# Designing a minibinder against a Streptomyces WD40 repeat protein

The target is a WD40 repeat domain-containing protein from Streptomyces, possibly just one domain of it.

Target sequence: MGTLTGLTDQVNALACGTDGQNAVVLAATAHGGVQVWDLRARKQLLRLGNGWVSDVEFGLLDGVPVAVGACHFALCVWELSRGSLLHEIRMPVDPRAVALAPGGELVVGAGYEVVVLER

Starting binder sequence: MARYVRVIVTLPTKDFEEAAAVGNEIFDDALEGVSPEELRERYDIDEAEVVEEPPEFGGLFLDVEKLDDDTHRITVYVKVED

All structures and changes in binding described here are computed predictions, not measurements.

## Helix 1 and strand 3

The first variant combines A20S in the binder's helix 1 with E65R in its strand 3, and the predicted effect on affinity is beneficial. The starting design has no reliable placement on the target, whereas here S20 hydrogen-bonds to target E88, and R65 both hydrogen-bonds to target H87 and rests against it. Serine adds a hydroxyl that alanine lacks, and arginine offers a long side chain rich in hydrogen-bond donors. Either could be responsible for the gain. This variant becomes the parent sequence, on which the next substitutions are made.

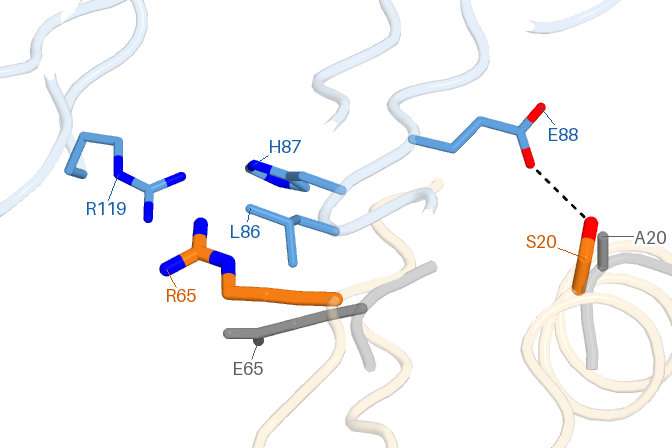
A20S and E65R near target L86, H87, E88 and R119, with old side chains in gray, new ones in orange and target residues in blue. Each close-up shows one of several predicted models, with close polar atoms joined by dashes; the description keeps to bonds found in a majority of the models.

For the variant with F16R and R65Q, the predicted strength of binding shrinks sharply. In the parent sequence, F16 of helix 1 lies against target L85, H87 and E88, while R65 engages H87. With both replaced, the binder cannot be placed with confidence. Two contact points change at once, so the blame cannot be divided, and the pair is dropped.

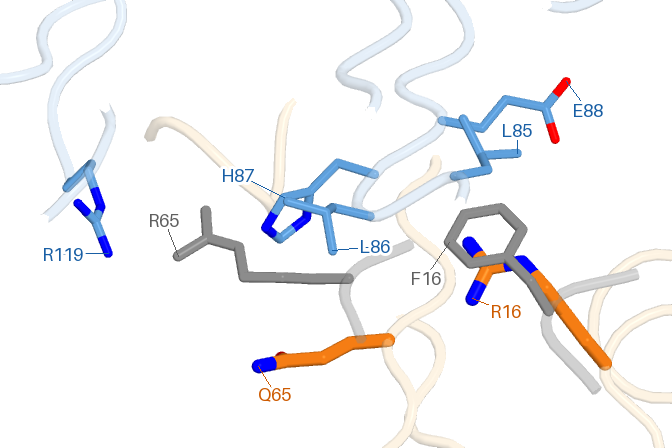
F16R and R65Q with target L85, L86, H87, E88 and R119.

Pairing F16R with L60V is likely, relative to the parent sequence, to be very detrimental to binding. Again no dependable complex emerges. L60, in the loop before strand 3, only grazes target R90 and P92, which makes the well-packed F16 the stronger suspect, although this variant cannot prove it.

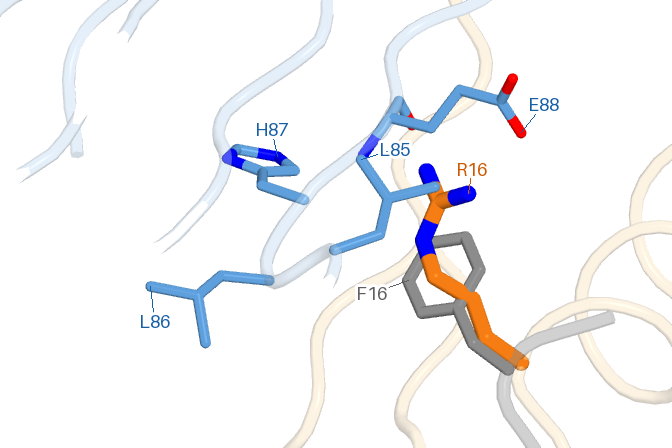
F16R, overlaid on the parent's pose, beside target L85, L86, H87 and E88.

## The loop, the helix and the strand pairing

The F57R variant is predicted to bind far less strongly than the parent sequence. From the binder's loop, F57 nestles among target M91, P92, V93, V108, A110 and V115, and with arginine the docking becomes uncertain. All six residues are nonpolar, so the likely problem is putting a charged group where nothing can make up for the water it loses.

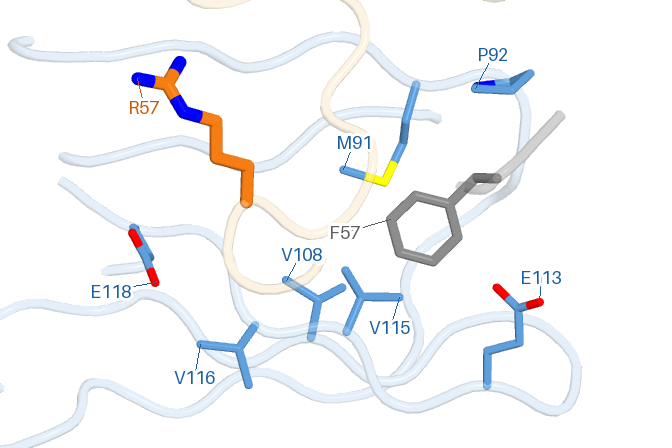
F57R, overlaid on the parent's pose, among target M91, P92, V108, E113, V115, V116 and E118.

Once F16R is introduced alone, the modelled interaction weakens greatly. The ring's contacts with target L85, H87 and E88 give way to an unsettled binding mode. This substitution is therefore damaging enough without R65Q or L60V, and it suggests that the site needs the broad, uncharged surface of phenylalanine.

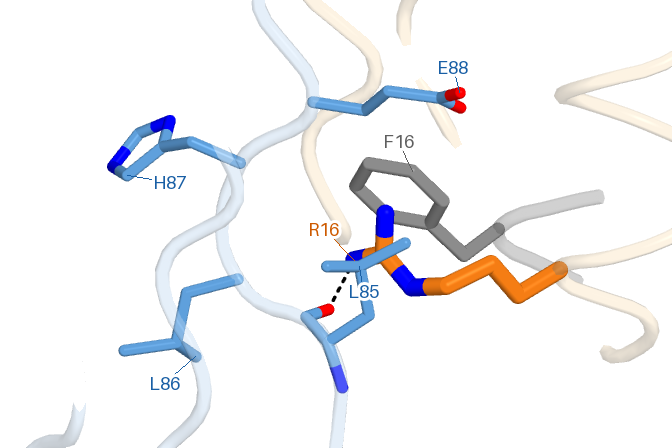
F16R with target L85, L86, H87 and E88.

With L62V in strand 3, the design is expected to become a much weaker binder. L62 forms a backbone-to-backbone hydrogen bond with target R90 and also packs against that residue, but the valine variant has no convincing pose. Valine has the same backbone groups and generally suits strands, so its shorter, branched side chain may fail to provide packing that holds this segment in place. The parent sequence stays as it is.

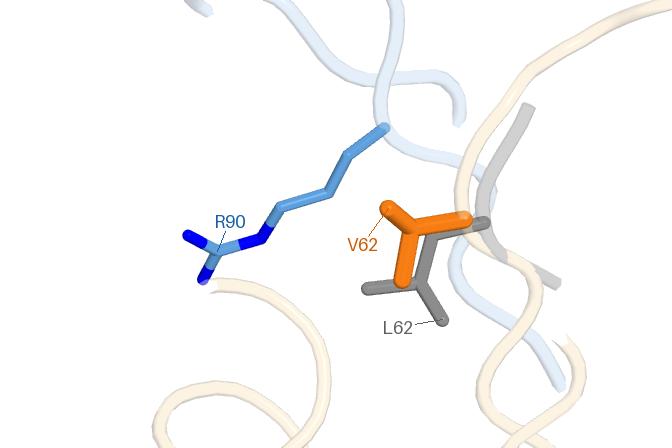
L62V beside target R90.

Next come E56P in the loop and V64I in strand 3, and their combined effect on predicted affinity is favorable. E56 only brushes target V115, whereas P56 sits against target L117. Position 64 keeps its backbone hydrogen bond with target E88, and binder R65 loses its hydrogen bond to target H87. Proline may supply a nonpolar contact and stiffen the loop beside F57, but the extra carbon of isoleucine could matter too. Both substitutions are carried forward.

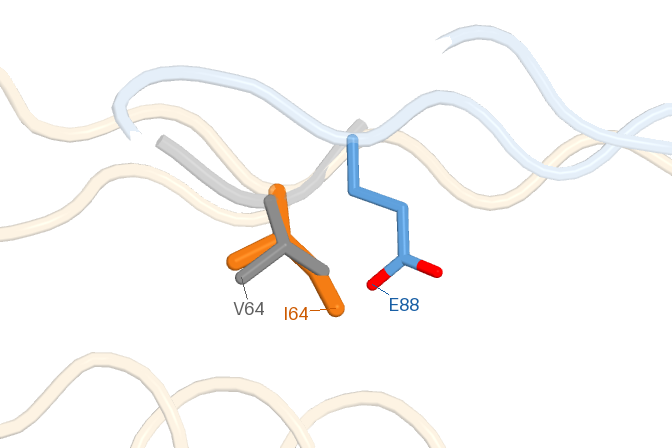
V64I beside target E88.

For the variant combining F16L and F57V, computed binding strength falls steeply. F16 had covered target L85, H87 and E88, and F57 had filled the nonpolar patch around P92 and V115. With the smaller side chains, no trustworthy arrangement is found. Staying hydrophobic is evidently not enough when both rings go, though neither substitution is isolated here.

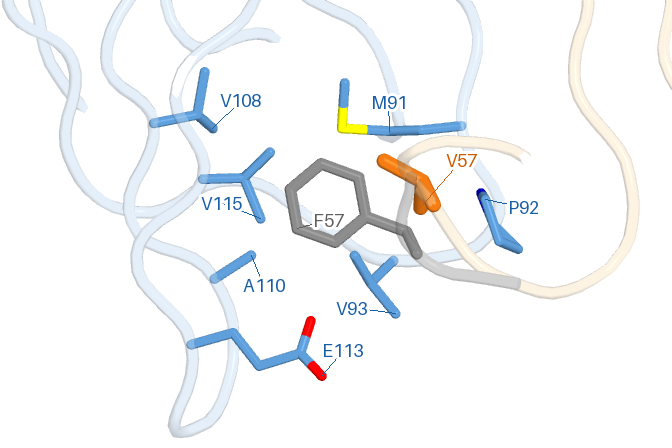
F57V, overlaid on the parent's pose, among target M91, P92, V93, V108, A110, E113 and V115.

## Strand 3 and the loop leading into it

F61Y, in strand 3, is likely to benefit binding relative to the parent sequence. Both rings lie against target I89, and the added hydroxyl shows no new bond to the target, so the contacts do not explain the gain. Y61 joins the parent sequence.

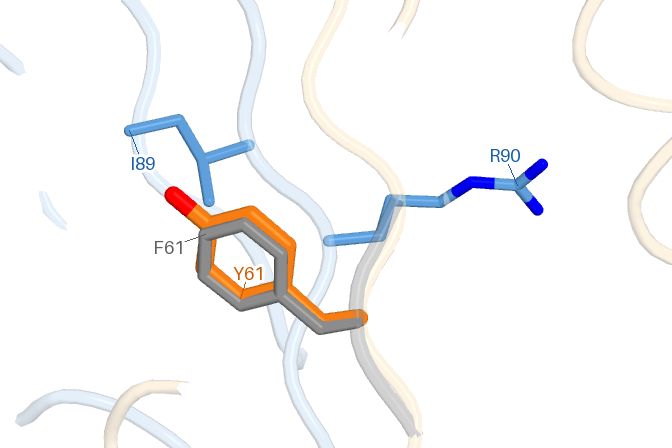
F61Y near target I89 and R90.

The G59L variant is modelled as binding less strongly than the parent sequence. G59 makes only glancing contact with target P92, and leucine finds no lasting partner. Meanwhile, binder F57 loses contact with target E113, and binder D63 with target I89. Glycine can adopt backbone angles that leucine disfavors, so the substitution may distort the loop and shift its neighbors. G59 stays.

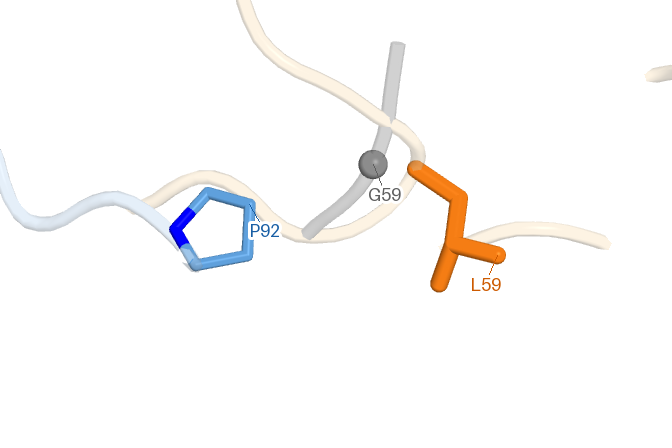
G59L near target P92.

Once D63H is introduced into strand 3, the predicted interaction weakens. Like aspartate, histidine hydrogen-bonds to target H87 and packs against H87 and I89. The differences lie elsewhere, as binder F16 loses contact with target H87 and binder R65 with target R119. The bulkier ring may nudge the interface out of line, or the negative charge may be missed. The substitution is not kept.

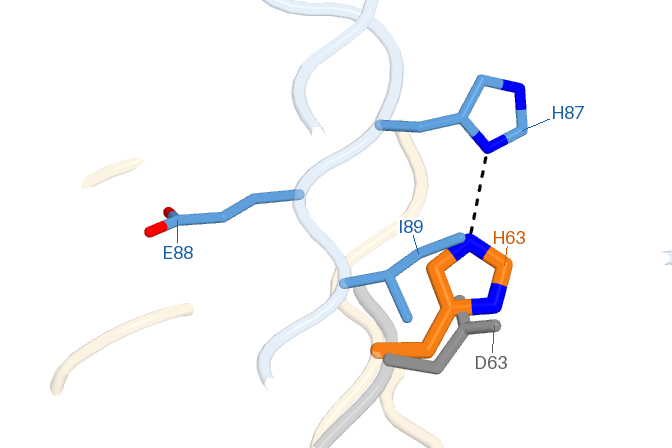
D63H with target H87, E88 and I89.

With L60N in the loop, the design is expected to become a tighter binder. Leucine and asparagine both just skim target R90, M91 and P92, so direct contacts offer no explanation. Asparagine might suit the loop's shape or its exposure to water better. N60 is carried into the parent sequence.

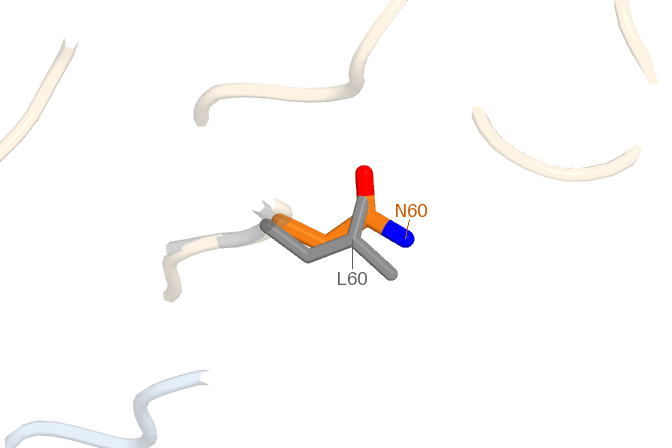
L60N, with no target residue close enough to be drawn.

## Around target H87 and the nonpolar patch

D63H is then made in the parent sequence containing N60, and the predicted effect on affinity is strongly detrimental. Position 63 again keeps its hydrogen bond to target H87 and its packing with H87 and I89. This time binder F16 loses target L86, and binder R65 again loses target R119. Preserving a residue's own contacts does not guarantee that the surrounding ones survive.

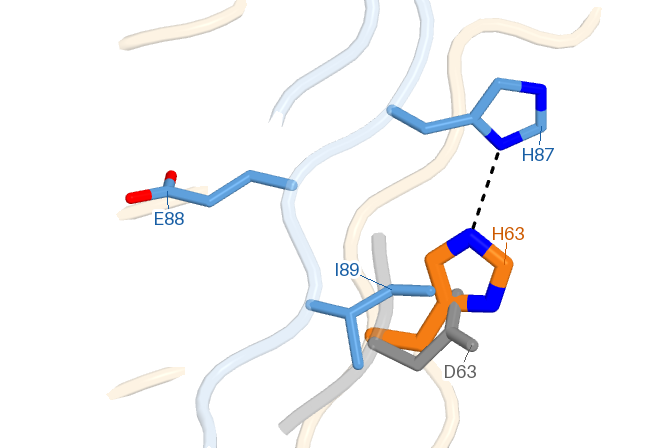
D63H beside target H87, E88 and I89.

For the variant with both F16R and D63H, the expected strength of binding drops a long way. In the parent sequence, F16 spans target L85 through E88 while D63 engages H87 and I89, and without them the binder's position is in doubt. Each substitution is predicted to be harmful alone, and neither rescues the other.

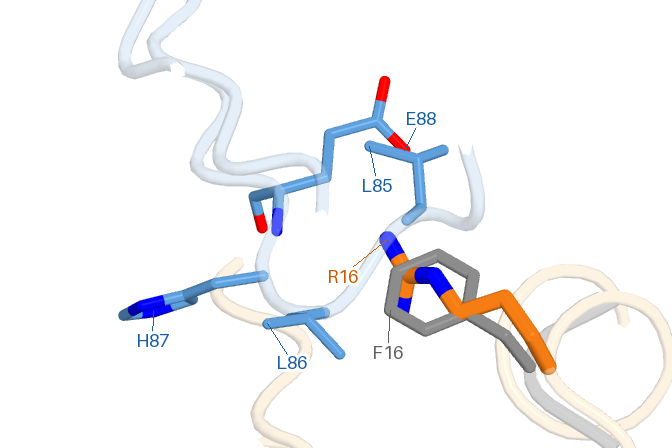
F16R, overlaid on the parent's pose, with target L85, L86, H87 and E88.

F16R by itself, in this same parent sequence, is likely to be highly detrimental to binding. Here the complex is well enough defined to inspect. R16 touches target L85 and forms a salt bridge with E88, but gives up the packing on L86, H87 and E88. Binder R65 also regains its hydrogen bond to target H87 and no longer lies against the like-charged R119. These polar changes look attractive, yet they apparently cannot repay the loss of the ring's packing.

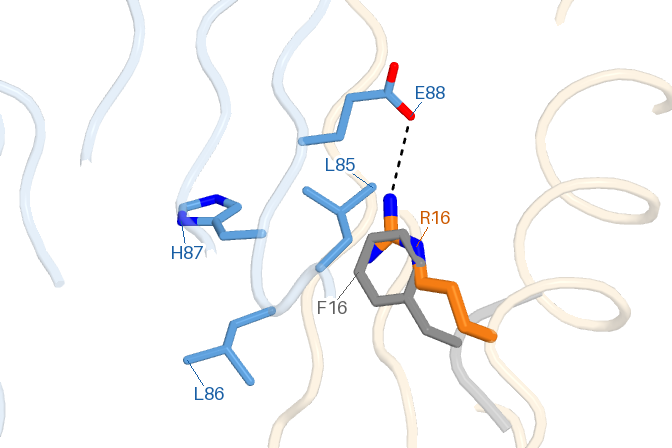
F16R next to target L85, L86, H87 and E88.

The R65P variant is predicted to bind much less strongly than the parent sequence. R65 rests against target H87 and R119, despite sharing a positive charge with the latter, and with proline no credible pose remains. Proline removes that long side chain, lacks a backbone NH and fits poorly in strands. It probably disrupts the pairing with the target, including the backbone hydrogen bond from neighboring I64.

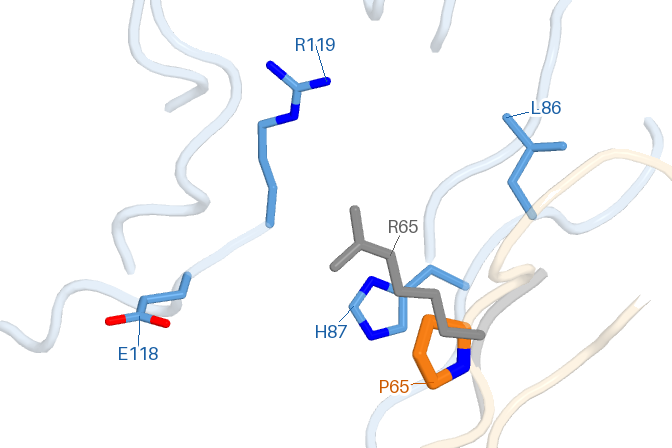
R65P, overlaid on the parent's pose, near target L86, H87, E118 and R119.

Once F57A is introduced, the computed interaction with the target weakens. F57 contacts target M91, P92, V93, V108, A110, E113 and V115, while alanine only just reaches P92, V93 and V115. Binder R65 recovers its hydrogen bond to target H87 and eases away from the charge of R119, but this does not compensate. The complex stays defined, unlike with arginine, which suggests that underfilling the patch is less disruptive than putting a charge into it. F57 is retained.

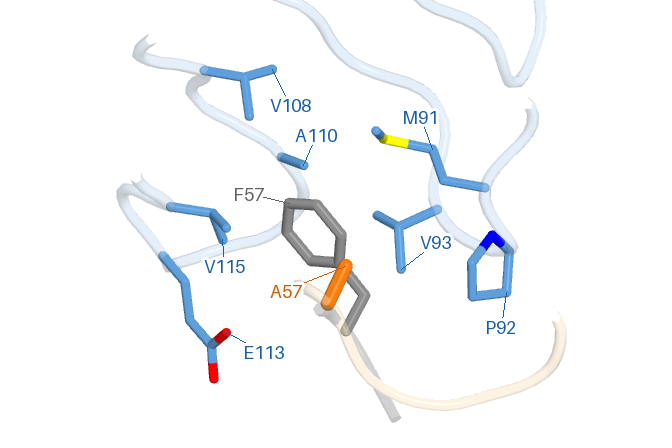
F57A among target M91, P92, V93, V108, A110, E113 and V115.

## What this target wants from a binder

The best design overall is the parent sequence established by L60N, carrying A20S, E56P, L60N, F61Y, V64I and E65R. It is predicted to bind far better than the starting design, with a confidently modelled interface.

Final binder sequence: MARYVRVIVTLPTKDFEEASAVGNEIFDDALEGVSPEELRERYDIDEAEVVEEPPPFGGNYLDIRKLDDDTHRITVYVKVED

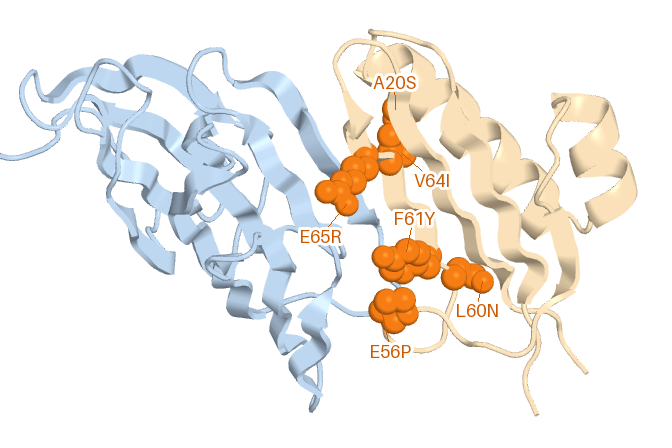
The final complex, with the target in pale blue, the binder in pale orange and the side chains that differ from the start as orange spheres.

The predictions favor a binder strand that pairs with the target's strand, through backbone hydrogen bonds from L62 to target R90, I64 to target E88 and K66 to target L86. Along it, they favor leucine over valine at 62, tyrosine over phenylalanine at 61 against target I89, and aspartate over histidine at 63 beside target H87. Binder R65 packs against target H87 and R119, and N24 in helix 1 adds a hydrogen bond to target R90.

Two aromatic anchors on the binder flank this pairing: F16 over target L85 through E88, and F57 in the nonpolar patch around target P92, V108 and V115. In the loop, the favored design has P56 against target L117, glycine at 59 and asparagine at 60. The individual value of S20, P56, I64 and R65 over the original residues remains uncertain, because they arrived in pairs.

The predictions argue against arginine at either anchor, even where a salt bridge is on offer, and against shrinking F57, replacing G59 with leucine or putting proline at 65 in the paired strand.